# Reading a minibinder's interface with an FAD-binding protein

The target is an FAD-binding FR-type domain-containing protein, possibly just one domain of it: MYQIISKETLAPAIHEYEILAPKVAKKAKAGQFVILRVDENGERIPLTIADYNREAGTITIVFAEAGYSTKKLAKLNAGDAVQDFVGPLGVPSHVERFGKVVMVAGGVGVLRFSPSPGI

The starting design is an 84-residue minibinder: GESEYARYQREASRYLPAIAENLYLIIMIFGRKILEKGGFSEAAIEEFLAYLRELAKTDPEKMAELVEMLLDPEEFIAYVRSVQ

A model of the two together, with the target as the first chain:
């Protein structure tokens, strides 16, 4: 079980959760995602890692109420827990950058290549 | 015998459309706040969000880079000015 440490409603039907998941937070990098399930029979919800805090062991996610599963997720509050929180998943956007650095460097603006938060 | 984590990791590209929608949501919410505090007009913000909507269709990996950039608001502002 993964505890919701804080909840903020950012706009109507759009919520931000801070989830206690130390093992995920230890490895998380920008551009990765998690797969969340609210309960044992819940649908899998893929969500971007919006932020992480390695010291607190938390992951920040943001989601909109769009269907049954995200509406069920939105009914939870700080102190509640979700069944599954699997991650970090996906290729870190910056790990493949050796092949994609040209796109970033040749992009439409001045980009600073940021390290993962918590470095 | 592959673990659920390893399977999700290998098949991550299958989640890109859902992830792109989520990335756009994150930039729309936090990016708008940064640009408002940075003095951007509503018209300039809407122009950027329209640019992002098109970018999400064509370059989900760039969207991920932009979400990372939100962690440094000055860098994000500089980027938005450069594409205006």
């Amino acid at each position: 079980m993964y505890q919701i440490i804080s909840k903020e409603t950012l706009a109507p039907a759009i919520h931000e959760y801070e989830i206690l998941a130390p093992k995920v937070a230890k490895k998380a990098k920008a551009g990765q995602f998690v797969i969340l399930r609210v309960d044992e029979n819940g649908e899998r919800i893929p969500l971007t890692i919006a932020d992480y805090n390695r010291e607190a062991g938390t992951i920040t996610i943001v989601f909109a109420e769009a269907g049954y599963s995200t509406k069920k997720l939105a009914k939870l509050n700080a102190g509640d827990a979700v069944q599954d929180f699997v991650g970090p998943l996906g290729v870190p956007s910056h790990v493949e950058r050796f092949g994609k650095v040209v796109m970033v460097a040749g992009g439409v603006g001045v980009l600073r290549f940021s390290p993962s938060p918590g470095i | 015998g592959e673990s659920e984590y390893a399977r999700y990791q290998r098949e991550a590209s299958r989640y890109l459309p859902a992830i792109a929608e989520n990335l756009y949501l994150i930039i729309m919410i936090f990016g708008r706040k940064i640009l408002e505090k940075g003095g951007f007009s509503e018209a300039a913000i809407e122009e950027f969000l329209a640019y992002l909507r098109e970018l999400a269709k064509t370059d989900p990996e760039k969207m991920a880079e932009l979400v990372e950039m939100l962690l440094d608001p000055e860098e994000f502002i500089a980027y938005v000015r450069s594409v205006q």

The site is a set of target strands and their neighboring loops. Binder helix 1 runs from target V86 and L89, across a nonpolar patch formed by F33, I35 and P46, and on to T48, V62 and I14. Binder helix 3 touches target H94.

All structures and outcomes here are computed, and none has been confirmed by experiment. Each mutant is made from the current lead and compared with it, beginning with the starting design.

## The front of helix 1, beside target L89

What happens when Y5->E trades a binder aromatic ring for a negative charge?

Result: The mutant scores about level with the current lead and is not kept. Binder Y5 lies against target V86, G87 and L89 and hydrogen-bonds to the backbone of P88. Glutamate retains only V86 but forms a salt bridge with target K27. The pose shifts, bringing binder F30 to target L111 and binder E68 to target S93, so gains may offset losses.

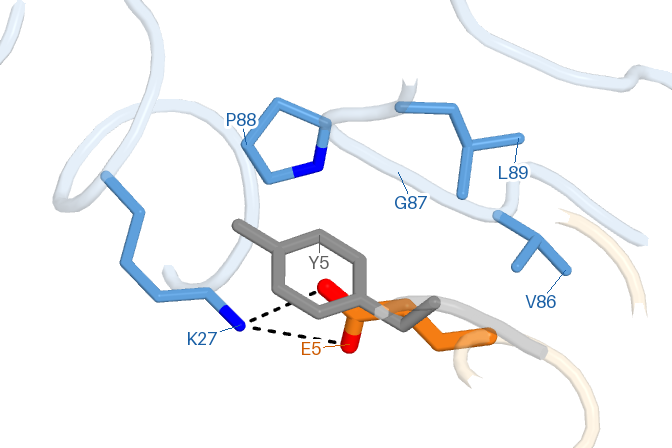
Y5->E beside target K27, V86, P88 and L89, with the old side chain gray, the new one orange and target residues blue. In every panel, a dashed line is a polar contact in that particular model; a bond that most other predictions lack is treated as absent in the text.

One turn along the helix, how does Q9->Y fare?

Result: It scores far below the current lead. Binder Q9 rests on target L89 and hydrogen-bonds to the backbone of G90. With tyrosine, the binder has no reliable predicted placement. A rigid ring may be unable to reproduce the fit of the slender, flexible glutamine.

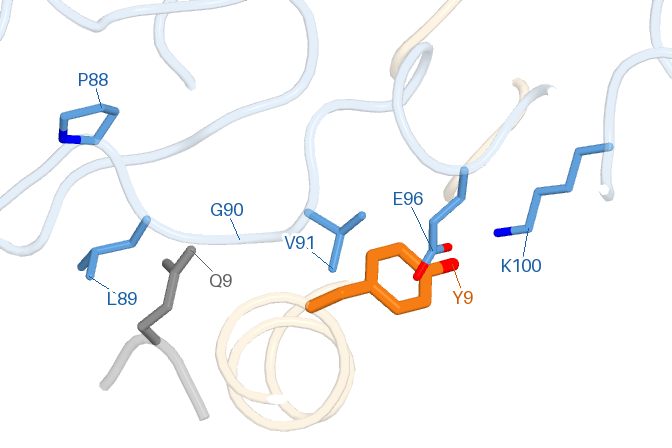
Q9->Y laid onto the earlier pose, near target L89, G90 and V91.

What about Q9->I, a smaller nonpolar side chain in the same place?

Result: This mutant underperforms in silico, though less severely than the tyrosine. Its pose is also uncertain. Isoleucine could in principle lie against target L89, but its side chain cannot hydrogen-bond to G90. Together, the two mutants suggest that this position suits a polar group of glutamine's reach, and Q9 stays.

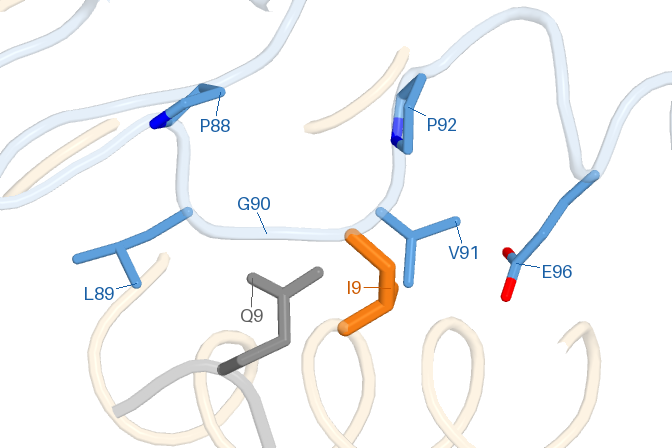
Q9->I laid onto the earlier pose, near target L89, G90 and P92.

## Along the length of helix 1

Y15->G removes a binder side chain altogether. What follows?

Result: The mutant underperforms in silico by a wide margin. Binder Y15 covers target F33, I35 and P46, and without it no dependable pose emerges. Glycine offers nothing to cover that nonpolar patch and also tends to loosen helices, so either effect could contribute.

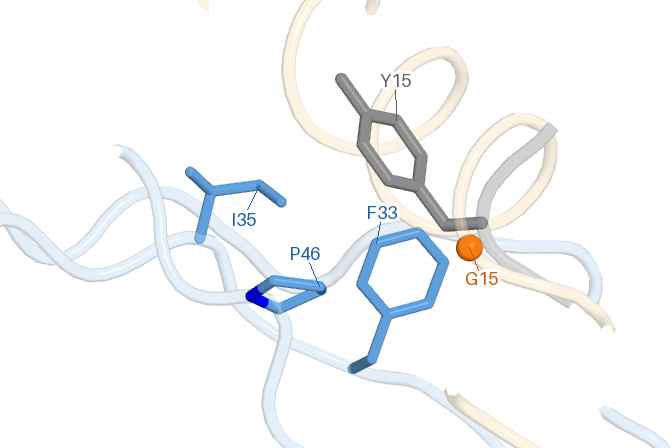
Y15->G placed on the earlier pose, with target F33, I35 and P46.

Does reversing a charge with K33->D make a difference?

Result: Yes, the mutant scores far below the current lead. Binder K33 has no consistent contact with the target, yet the aspartate version cannot be placed with confidence. The contacts do not explain this loss.

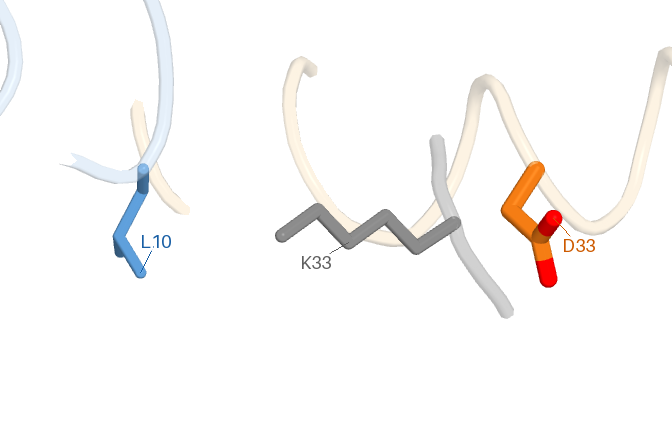
K33->D shown with target L10.

Where does A12->E, which adds both length and charge, leave the design?

Result: It scores below the current lead. The methyl group of binder A12 sits on target F33, whereas the mutant has no settled pose. A carboxylate is costly to strip of water, and it probably finds little compensation beside a phenyl ring.

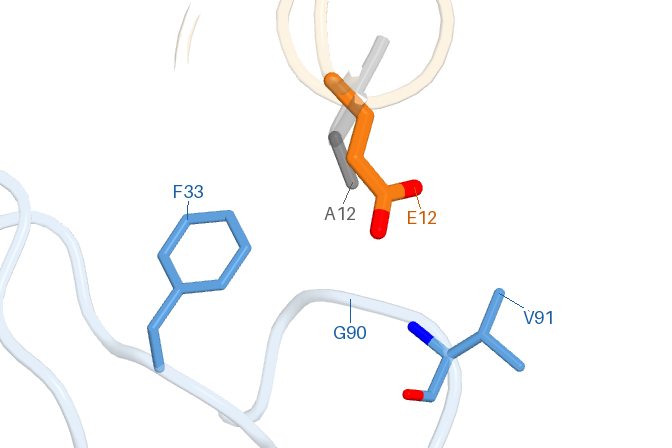
A12->E laid onto the earlier pose, beside target F33, G90 and V91.

How does the design respond to the larger side chain of I26->Y?

Result: The two versions score about the same, and I26 is retained. Binder I26 contacts target T48 and V62. In a shifted pose, tyrosine keeps both, reaches target A50 and hydrogen-bonds to the backbone of T48. There seems to be room for a ring, but extra contacts need not mean stronger predicted binding.

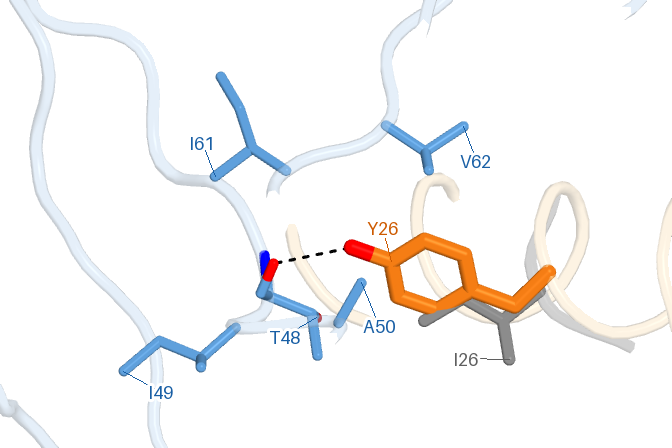
I26->Y near target T48, A50 and V62, with the old binder laid onto the new pose.

Back at binder position 15, what does Y15->Q do?

Result: It scores far below the current lead. No trustworthy pose replaces the one in which tyrosine covers target F33, I35 and P46. Glutamine is comfortable in helices, so the likelier problem it shares with glycine is a shortage of nonpolar surface.

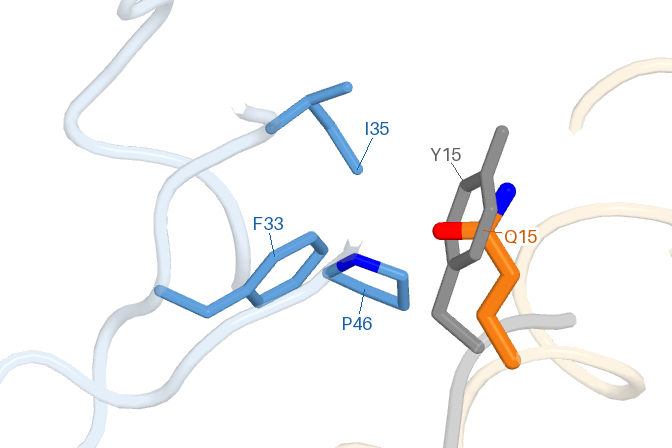
Y15->Q placed on the earlier pose, facing target F33, I35 and P46.

## Helix 3 and the flank of the site

L71->R swaps a binder leucine for a long, positively charged side chain. Which way does the outcome go?

Result: The mutant scores far above the current lead and takes its place. Binder L71 has no regular partner on the target, while arginine forms a salt bridge with target D51 and lies against Y52. The pose adjusts, and binder A64 and V67 meet target G31 and A50, respectively. Arginine's reach and charge appear to anchor helix 3 as a second contact surface. All later mutants carry R71.

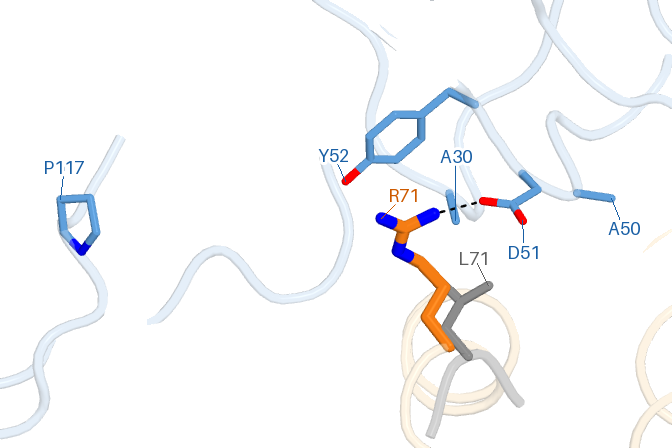
L71->R with target A50, D51 and Y52.

## The target-facing side of helix 1

What does arginine do on helix 1, as Y15->R?

Result: Here it heavily underperforms in silico. Arginine keeps target P46, contacts R44 and hydrogen-bonds to its backbone, but gives up F33 and I35. Binder E4 also loses its salt bridge to target R44, and binder Y5 and I19 lose target V86 and L47, respectively. The new hydrogen bond seems a poor exchange for nonpolar coverage, especially beside another positive charge.

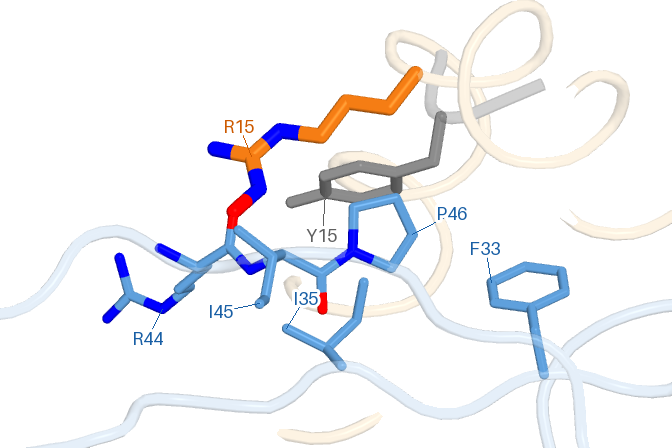
Y15->R among target F33, I35, R44 and P46.

A turn farther on, what is the effect of I19->E?

Result: The mutant scores far below the current lead. Binder I19 nestles among target F33, P46 and L47, and glutamate leaves the prediction without a clear pose. As at position 12, a charge probably sits badly against this nonpolar surface.

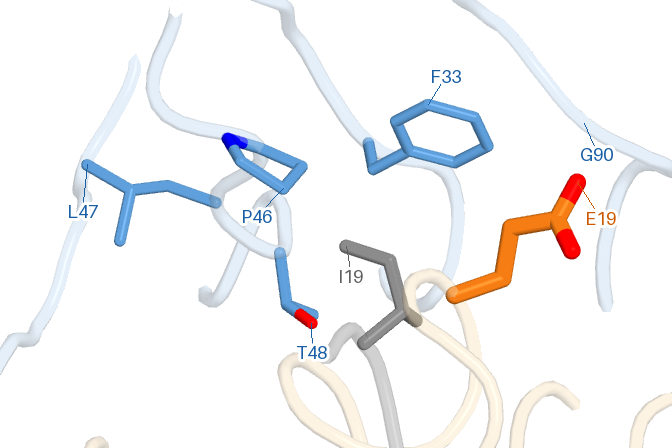
I19->E laid onto the earlier pose, among target F33, P46 and L47.

How does Y8->L compare, with neither ring nor hydroxyl?

Result: It roughly ties with the current lead, which keeps Y8. Leucine touches the same target residues as tyrosine: I35, R44, V86 and L89. The hydrogen bond to target R44 disappears, and a shift in pose separates binder V67 from target A50. Packing therefore appears to matter more here than the hydroxyl.

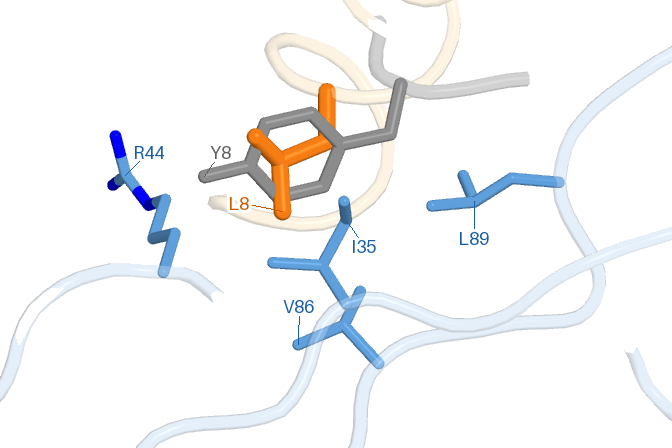
Y8->L with target I35, R44, V86 and L89.

What if binder position 12 grows without gaining a charge, as in A12->L?

Result: The mutant scores on a par with the current lead and is not adopted. Alanine's contact with target F33 is gone, and leucine finds no lasting partner in the shifted pose. Binder Y15 leaves target F33 and binder I19 leaves target L47, while binder A18 gains target P46. The interface seems to absorb uncharged bulk by rearranging.

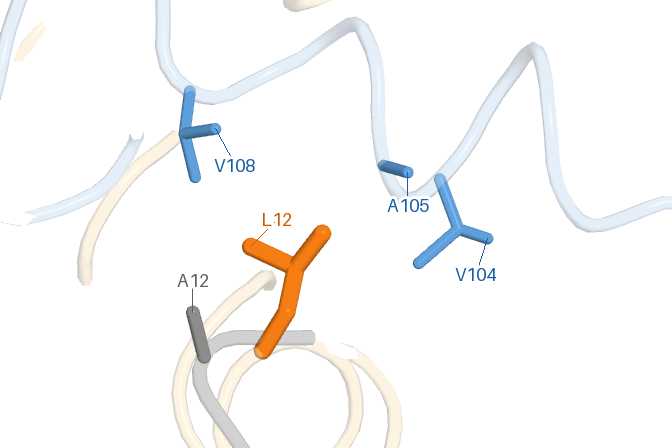
A12->L with target V104, A105 and V108, the old binder laid onto the new pose.

I19->T keeps a branched side chain but shortens it and adds a hydroxyl. How does that score?

Result: It falls far below the current lead. Isoleucine's fit against target F33, P46 and L47 gives way to an uncertain pose. Since neutral threonine suffers as glutamate does, charge alone cannot explain both, and binder position 19 probably needs nonpolar bulk.

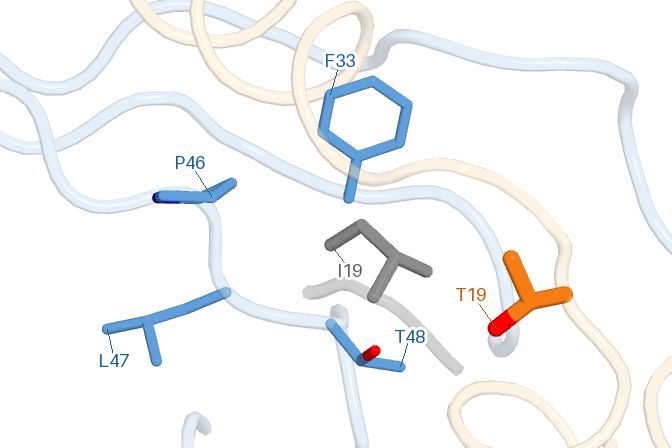
I19->T placed on the earlier pose, near target F33, P46, L47 and T48.

## Helix 1 near target I14 and V62

What comes of placing a short acid in the binder with L25->D?

Result: The mutant underperforms the current lead in silico. Binder L25 spans target I14, V62, F63 and A64, whereas aspartate only grazes target A64. As the pose moves, binder I26 and V67 lose target A50, and binder A64 loses target G31. Leucine's nonpolar fit may help seat both helices.

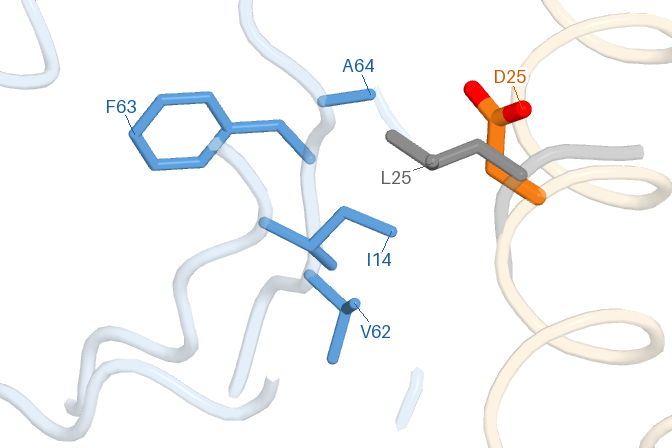
L25->D facing target I14, V62, F63 and A64.

I27->L only moves a branch point in a binder side chain. Does anything change?

Result: The mutant outperforms the current lead in silico, and L27 is carried forward with R71. Neither isoleucine nor leucine makes sustained contact with the target here, so the contacts offer no explanation. Leucine's greater preference for helices is one possibility.

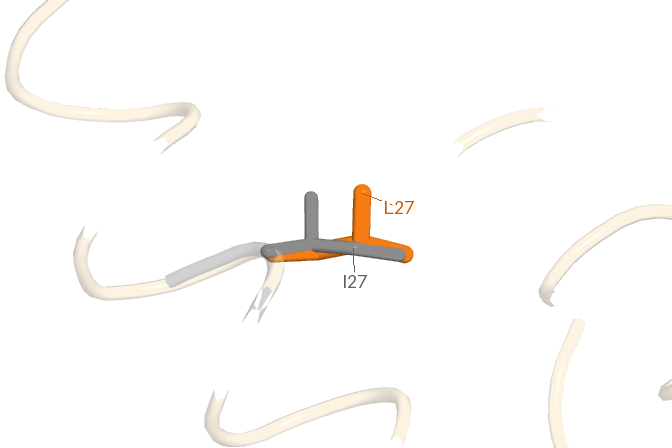
I27->L, with no target residue close enough to be drawn.

## Around target F33 and L89

How does a branched hydrocarbon serve at binder position 15, in Y15->I?

Result: It scores about even with the current lead, so Y15 stays. In this lead, tyrosine touches target I35 and P46, while isoleucine touches F33 and P46. The pose shifts, binder Y5 and Q9 lose their hydrogen bonds to the target backbone, and Q9 also leaves target L89. Set against glycine, glutamine and arginine in earlier leads, isoleucine suggests that nonpolar bulk matters more than the ring itself.

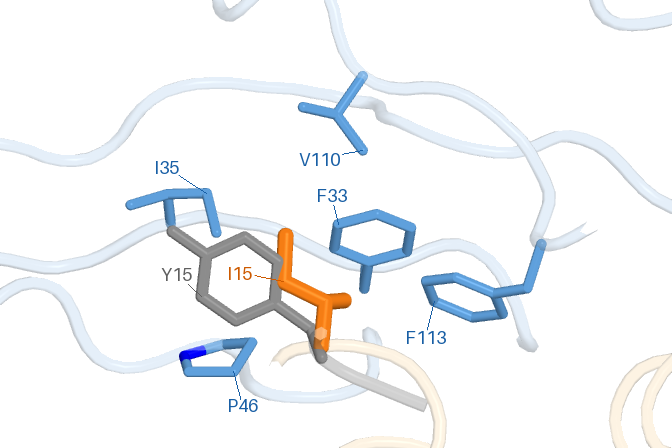
Y15->I near target F33, I35 and P46, with the old binder laid onto the new pose.

What happens when Y5->A trims a binder tyrosine to a methyl group?

Result: The mutant scores far above the current lead and replaces it. Binder Y5 contacts target G87, P88 and L89 and hydrogen-bonds to the P88 backbone, whereas alanine merely brushes V86 and L89. Elsewhere, binder A12 and L16 gain target P92 and binder A64 gains target V91, although binder I19 loses target P46 and L47. Removing the ring may let the binder settle against the target loop. Glutamate brings no such gain in the starting design, so small size, or the company of the other mutations, may matter.

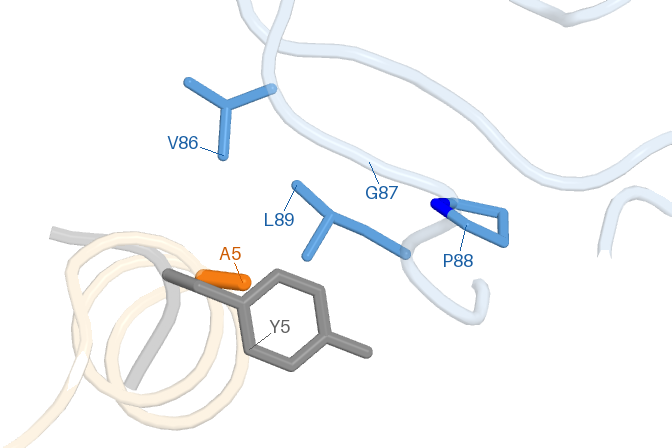
Y5->A beside target V86, G87, P88 and L89.

## The interface as a whole

The best design overall is Y5->A + I27->L + L71->R, which scores far above the start and has a confidently predicted interface: GESEAARYQREASRYLPAIAENLYLILMIFGRKILEKGGFSEAAIEEFLAYLRELAKTDPEKMAELVEMLRDPEEFIAYVRSVQ

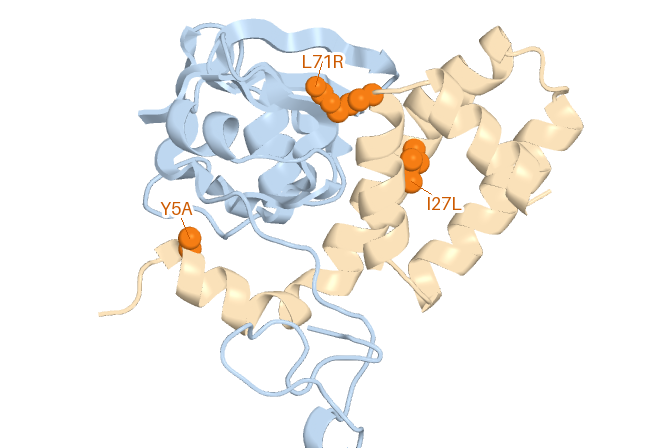
The whole final complex, with the target pale blue, the binder pale orange and the side chains from Y5->A + I27->L + L71->R as orange spheres.

What does this target want from a binder? The predictions favor a largely nonpolar face on helix 1: tyrosine or isoleucine at 15 over target P46, isoleucine at 19 against target F33, and leucine at 25 by target I14 and V62. They accept tyrosine or leucine at binder position 8, alanine or leucine at 12, and isoleucine or tyrosine at 26. Alanine is favored at 5, as is leucine at 27, away from the contact surface.

The favored polar residues have specific partners. Binder Q9 meets the backbone of target G90, and binder R71 links helix 3 to target D51 and Y52. Binder N22 hydrogen-bonds to target T48 and V62 in both the starting and final models, though no mutant tests it.

The predictions disfavor acids at binder positions 12, 19, 25 and 33, threonine at 19, tyrosine or isoleucine at 9, and glycine, glutamine or arginine at 15. Broadly, they favor keeping the target's nonpolar strand surface covered and placing charge at its flank, where an opposite charge is within reach.